# A nanobody against a CUB domain-containing protein

## The starting design

The starting design is a nanobody that lays its CDR3 loop and part of its framework across a CUB domain-containing protein from a Verrucomicrobiota bacterium. All structures and outcomes here come from computational prediction, and none is a laboratory measurement.

Target: MKNRKNILTYIVAALSILVTSASSSPAAPAQTYHGTLTGGTFFCGGNPVPVFTVTGNWNVSIDPATPAQVTLNVFYDGSHHLSFGYNALVLVSSSGGVYVFAGFGDSATATLDTTMAPATFSWHVELGGGCPPEHPYDSLTFFGLASRGGG

Starting nanobody: EVQLQASGGGFVQPGGSLRLSCAASGATFGNGKMGWFRQAPGKEREFVSAIRLSGDGKHYYADSVKGRFTISRDNSKNTVYLQMNSLRAEDTATYYCAWRLFSYDGGLTVYWGQGTQVTVSS

Modelled complex:
């Protein structure tokens, strides 16, 4: 993720499409994407938290009958590990192979861009719970490259 | 194990009201967010409302329900409520509660309850 304008643009577009749900958005086809993380940013109160290494993997499962599911395994700054299973992402826009999802309103957003070569994936989530010393962050953003199918 | 029990659905005339409840067990209630989604036959499941279980209780609403629905929590009963007023035919759906649980050593997981039917018919 290069700058905050891009993040805000996606969030605004997702909210706008929720407001205008009468617009035709084609159903996302049932399929799976996977990949590795190329980066991530941890935040406390909107301010970046020092995290020097971020690695891991993800899968995104899209199913028109149920909300989309994201799973991530994240390793940061040595042996710290977070595991995510988030199956409450609902499709809010689909345009020419770019899929934008939102979960629990604007508290989680994801973008899968299959028009890129390779495809890209980004995910932002608010955790809640403040910024305790052992996990001094309350929101996270992760990015990576995505491949269709396989694991 | 996390369990969610949704209740309070039923039949109601347009303009009427219903109150949905989602009782949670199996983890610390004041953790994460709980909310409601709905799904009408032949349509994709959509977000309705959510509330943060800790802090100031920030809440969220889909635009289609703002001003008509109110989400709230009762920590003494480990329960989240959705007060639905001014109901319309398009609110007819199965309503599902969900709990987005955060664990510092396990990360973030979403659990779903069984649906409760809301039918608004003239």
């Amino acid at each position: 993720m290069k700058n905050r304008k891009n993040i805000l643009t996606y969030i605004v577009a997702a909210l706008s499409i929720l407001v205008t749900s009468a617009s035709s958005s084609p159903a996302a086809p049932a399929q799976t994407y996977h990949g590795t993380l190329t980066g991530g940013t941890f935040f406390c109160g909107g301010n970046p938290v020092p995290v020097f290494t971020v690695t891991g993997n993800w899968n995104v499962s899209i199913d028109p009958a149920t909300p989309a599911q994201v799973t991530l395994n994240v390793f940061y700054d040595g042996s710290h590990h977070l595991s995510f299973g988030y199956n409450a992402l609902v499709l809010v826009s689909s345009s020419g192979g770019v899929y934008v999802f939102a979960g629990f309103g604007d508290s989680a957003t994801a973008t899968l861009d299959t028009t890129m070569a390779p495809a890209t994936f980004s995910w932002h989530v608010e955790l809640g719970g403040g910024c305790p010393p052992e996990h001094p962050y309350d929101s996270l953003t992760f990015f990576g490259l995505a491949s269709r199918g396989g694991g | 194990e996390v369990q969610l029990q949704a209740s309070g659905g039923g039949f109601v005339q347009p303009g009427g009201s219903l109150r949905l409840s989602c009782a949670a067990s199996g983890a610390t209630f004041g953790n994460g967010k709980m909310g409601w989604f709905r799904q009408a036959p032949g349509k994709e499941r959509e977000f309705v409302s959510a509330i943060r279980l800790s802090g100031d209780g920030k809440h969220y609403y889909a635009d289609s329900v703002k001003g008509r629905f109110t989400i709230s929590r009762d920590n003494s009963k480990n329960t989240v409520y959705l007060q639905m007023n001014s109901l319309r035919a398009e609110d007819t759906a199965t309503y599902y509660c969900a709990w987005r649980l955060f664990s510092y050593d396990g990360g973030l997981t979403v659990y779903w309850g069984q649906g409760t039917q809301v039918t608004v018919s003239s």

Numbering runs sequentially along each chain and follows no antibody scheme. In CDR3, binder L108 and V110 form backbone hydrogen bonds with the target strand carrying S83 and G85. Binder F37, F47, A50 and A98 surround target F104, a loop residue, while binder K33 and R52 form salt bridges with target E126. Each mutant is compared with its parent, the best design at that point.

## CDR3 over the target's aromatic residues

The first mutant is A98->Y/R100->Y/G106->H. Binder A98 rests on target F104, and binder G106 grazes target S83. Binder R100 lies against target Y86, F104 and L127 and hydrogen-bonds to the backbone of E126 and L127. The combination is predicted to be very harmful, and no reliable binding pose emerges. The new rings may crowd the interface, but their effects cannot be separated.

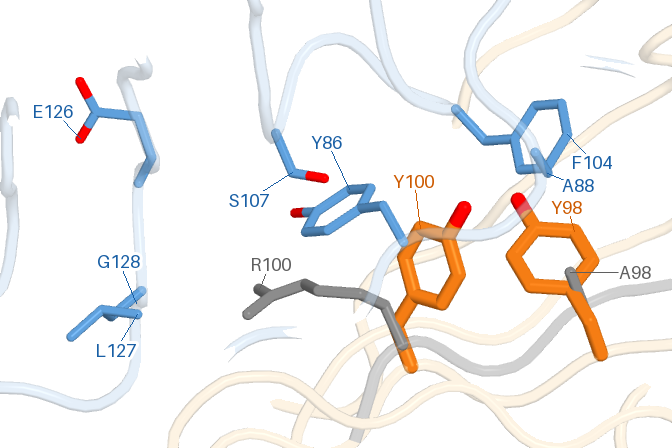
R100->Y and A98->Y near target Y86, F104 and L127, with old side chains in gray, new ones in orange and target residues in blue. Throughout, dashed lines are the polar contacts of just the one model drawn; a bond that most other predictions lack is treated as absent in the text.

R100->V/L108->Y replaces the same arginine along with the leucine that sits against target F84 and Y86. This pair is also predicted to be very harmful, leaving the placement uncertain. Valine offers no polar side-chain group, and tyrosine may be too large beside the strand, so either could be responsible.

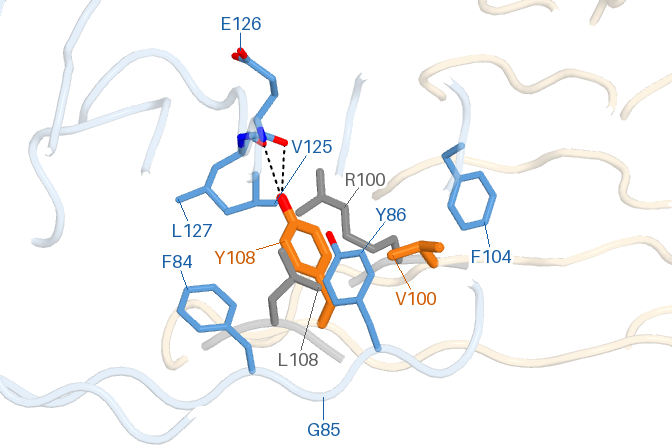
L108->Y and R100->V with target F84, Y86, F104 and L127.

L108->S alone puts a small polar residue in place of that leucine. It is predicted to be strongly harmful, with no dependable pose. Serine can make the same backbone bonds, so this parent probably relies on the leucine's hydrophobic contact with target F84 and Y86.

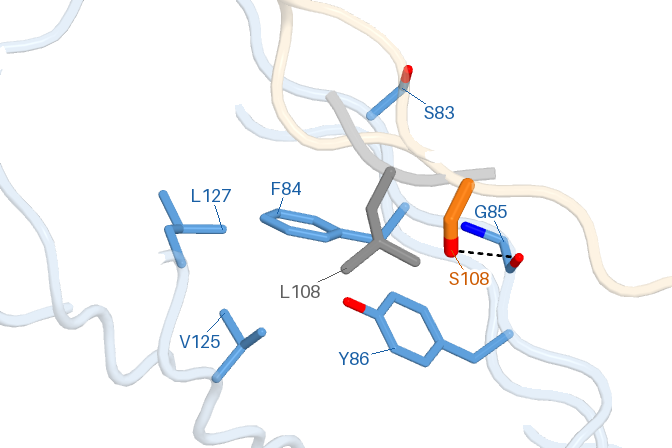
L108->S beside target S83, F84, G85 and Y86.

Y104->A/G106->S/L108->A changes the leucine, the glycine near target S83, and a tyrosine that touches target P132 and H135 and bonds to the G129 backbone. Together the mutations are predicted to be very harmful, and the binder has no well-defined position. Lost contact surface is a plausible cause, though no single mutation can be blamed.

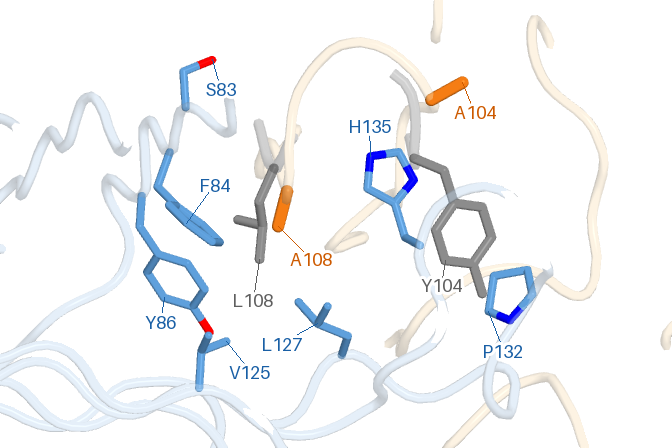
L108->A and Y104->A with target F84, Y86, P132 and H135.

## CDR3 beside target S83 and G85

T109->I alters a threonine that only brushes target G85. The mutation is predicted to be harmful, and the pose becomes unreliable. So light a contact does not explain the result, although the threonine's hydroxyl might help shape the loop.

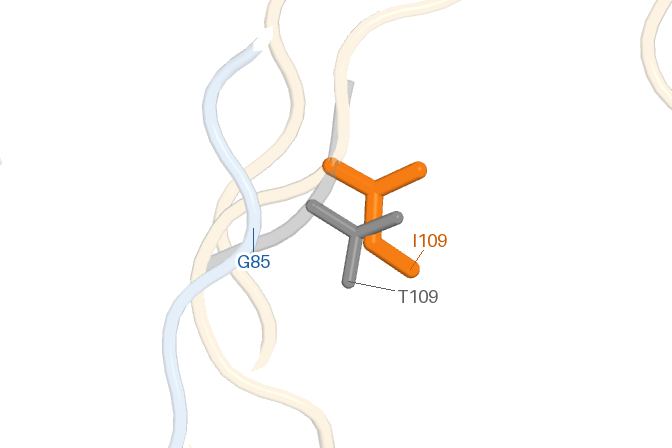
T109->I next to target G85.

In Y104->G/G107->P, the mutated residues are the tyrosine against target P132 and H135 and a glycine that skims target S83. This mutant is predicted to be severely harmful and yields no trustworthy pose. Glycine frees the backbone while proline restricts it, so the loop may adopt a different shape.

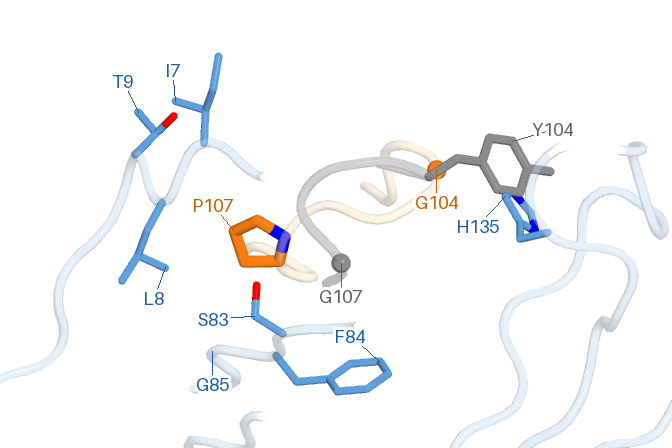
Y104->G and G107->P with target S83, F84, G85 and H135.

T109->W places a large ring at the threonine that lightly meets target G85. The change is predicted to be helpful, and the mutant becomes the parent. The tryptophan lies against G85, the binder repositions, and binder K33 loses its salt bridge to target E126. Glycine leaves the strand's backbone exposed, and a flat indole may cover it in a way that isoleucine cannot.

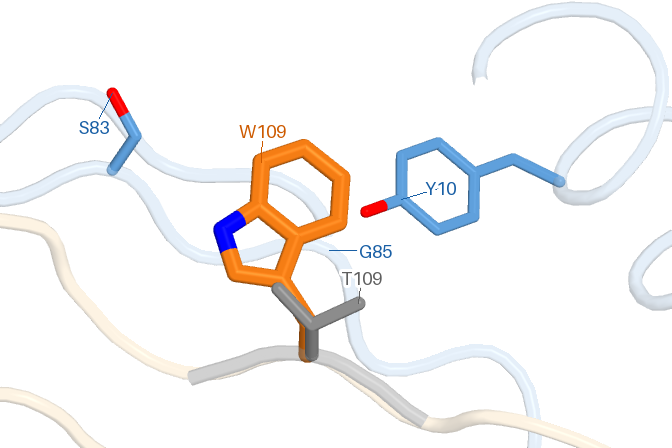
T109->W near target S83 and G85, with the old binder superimposed on the new pose.

## Contacts with target Y86 and H135

R100->E reverses the charge of a residue that now touches target Y86 and F104 and still bonds to the backbone of E126 and L127. The reversal is predicted to be helpful and is carried forward. In an adjusted pose, the glutamate gives up those backbone bonds, stays against both rings and hydrogen-bonds to Y86. A carboxylate is a good acceptor for a tyrosine hydroxyl, which may account for the gain.

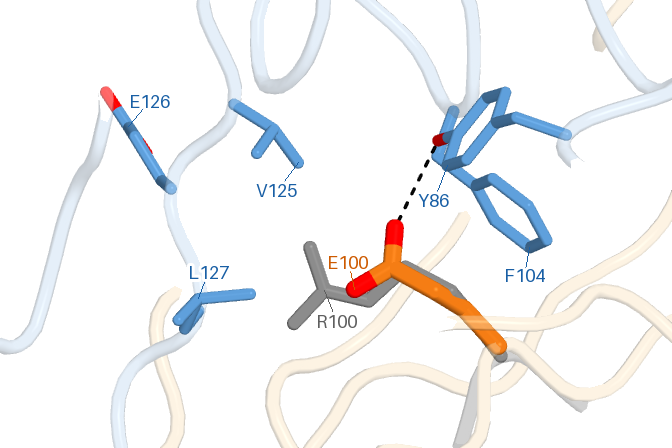
R100->E among target Y86, F104, E126 and L127.

Y104->F removes the hydroxyl from a binder ring that, in this parent, contacts target H135. It is predicted to be harmless, with no clear benefit, so the parent keeps tyrosine. Phenylalanine retains the H135 contact, and binder W112 gains a bond to the backbone of target N87. The hydroxyl appears dispensable here.

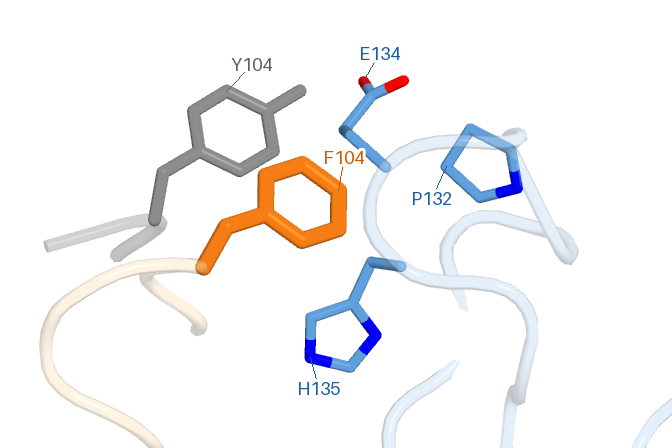
Y104->F near target P132, E134 and H135.

E100->L exchanges the glutamate bonded to target Y86 for a nonpolar residue of similar size. The exchange is predicted to be very harmful. Leucine still touches target Y86 and F104, but the hydrogen bond disappears, the binder moves, and binder A50 loses contact with target F104. Despite its aromatic neighbours, this position seems to need a polar group.

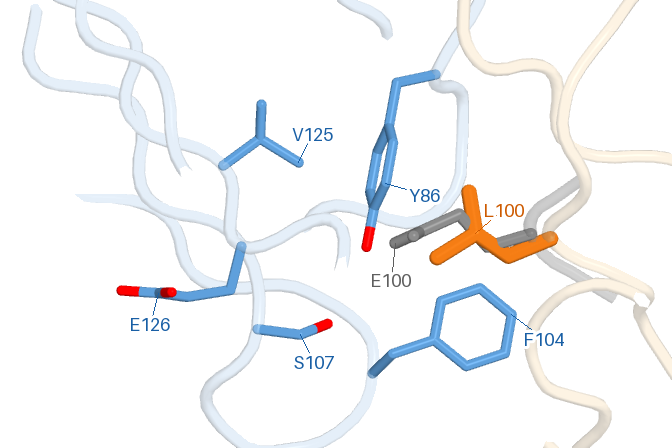
E100->L with target Y86, F104 and E126.

## Pairing with the target strand

V110->W enlarges a residue that pairs with the backbone of target G85 and fits against Y86 and F104. This is predicted to be highly harmful, and no credible pose results. The space between the target's rings probably cannot hold an indole without disturbing the pairing.

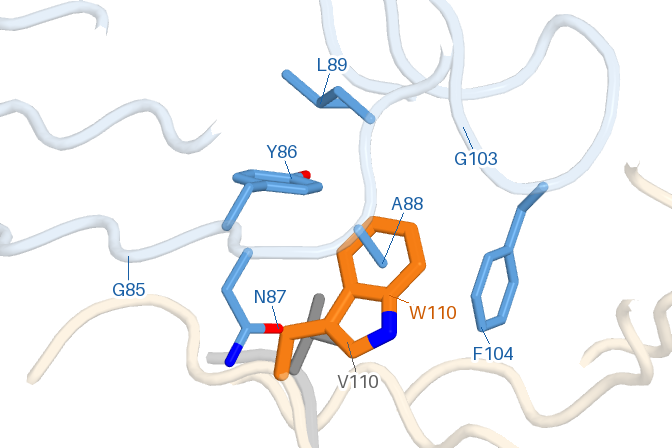
V110->W near target G85, Y86, A88 and F104.

W109->V replaces the ring lying over target G85. The substitution is predicted to be very harmful. Valine makes no consistent contact with the target, and the binder settles differently. As with isoleucine, a branched aliphatic side chain seems a poor match for this flat stretch of backbone.

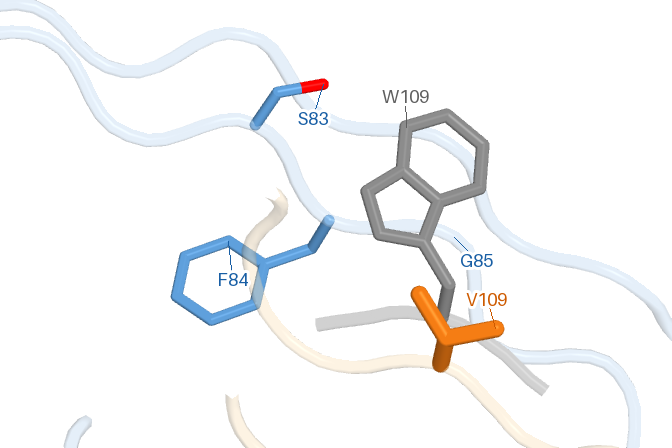
W109->V beside target S83, F84 and G85.

L108->A shortens the leucine, which in this parent reaches target V125 and L127 as well as F84 and Y86. The truncation is predicted to be harmless, leaving the design about level, and it is not adopted. Alanine keeps the backbone bonds to target S83 and G85 and the contacts with F84 and Y86, while binder W109 gains hydrogen bonds to S83. The contrast with the earlier serine mutant suggests that binder E100 and W109 reduce the need for a large side chain here, although alanine and serine also differ in polarity.

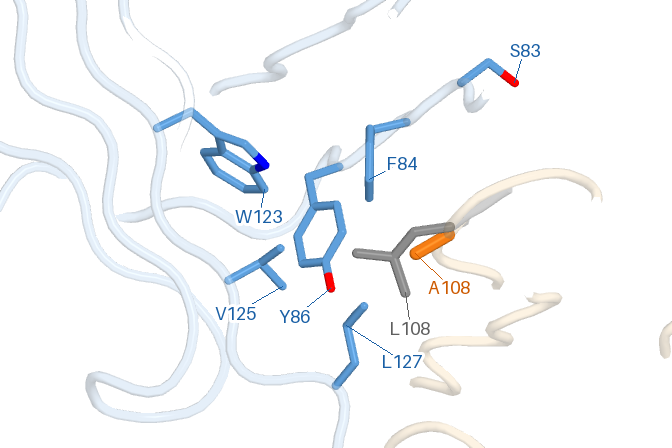
L108->A with target F84, Y86, V125 and L127.

## CDR2 and CDR3 around target E126 and L127

R52->F/W109->T replaces a CDR2 arginine that forms a salt bridge with target E126 and touches G128, and returns the tryptophan over target G85 to threonine. The pair is predicted to be helpful and becomes the parent. Binder F52 lies across target E126, L127 and G128, while T109 again only grazes G85. The broader nonpolar contact may outweigh the lost salt bridge, but neither mutation is tested alone in this parent.

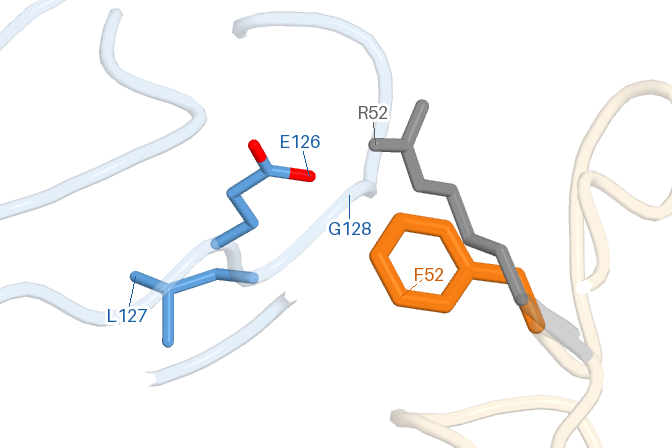
R52->F against target E126, L127 and G128.

E100->D/F102->I/L108->S shrinks the glutamate bonded to target Y86, the phenylalanine on target L127, and the leucine against target F84 and Y86. This set is predicted to be helpful and is kept. Binder D100 preserves the Y86 bond, I102 still meets L127, and S108 retains the strand pairing and the F84 contact but leaves Y86.

The pose changes as well. Binder Y104 trades its contacts with target P132 and H135 for a bond from its backbone to H135. Binder D105 reaches target L82 and bonds to the S83 backbone, as binder G106 loses its own bond there. Smaller side chains may let the loop reseat, though the credit cannot be divided. L108->S is very harmful in the starting design, so its effect appears to depend on its surroundings.

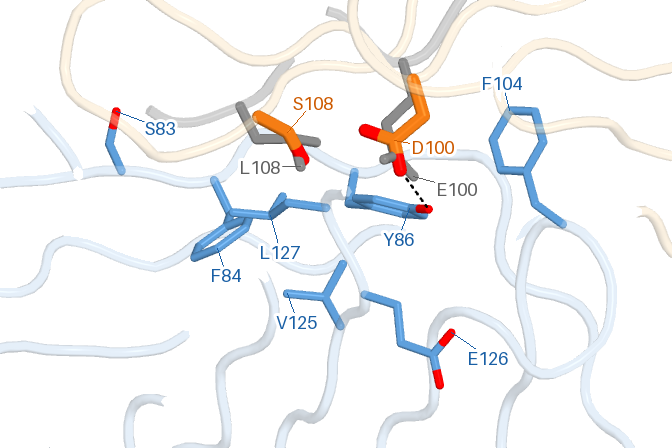
L108->S and E100->D with target S83, F84, Y86 and F104.

## The resulting design

The best design overall carries R52->F/R100->D/F102->I/L108->S relative to the start. It is predicted to be far better than the starting nanobody, and its interface is modelled with confidence.

Final nanobody: EVQLQASGGGFVQPGGSLRLSCAASGATFGNGKMGWFRQAPGKEREFVSAIFLSGDGKHYYADSVKGRFTISRDNSKNTVYLQMNSLRAEDTATYYCAWDLISYDGGSTVYWGQGTQVTVSS

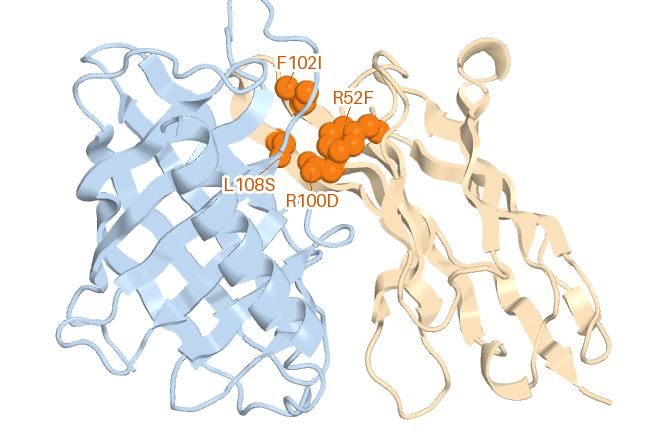
The whole final complex, with the target in pale blue, the binder in pale orange and the side chains that differ from the start as orange spheres.

## What this target wants from a binder

The predictions favor a CDR3 that pairs with target S83 and G85 through the backbone of binder positions 108 and 110, with a compact side chain such as valine at 110. They also retain the enclosure of target F104 by binder F37, F47, A50 and A98. At binder position 100, they favor an acidic residue that can hydrogen-bond to target Y86.

Around target E126 and L127, the favored design has an aromatic residue at binder position 52 and a hydrophobic one at 102, while binder K58 and Y60 supply polar partners for E126. Binder position 104 accepts tyrosine or phenylalanine. Position 108 tolerates a small residue in the later designs, but serine there is disfavored in the starting one.

The predictions argue against leucine at binder position 100 and tryptophan at 110. They also disfavor isoleucine or valine at 109, where threonine or tryptophan fares better. Bulky residues at 98 and 106, proline at 107, tyrosine at 108 and loss of the ring at 104 deserve caution, although each appears only alongside other mutations.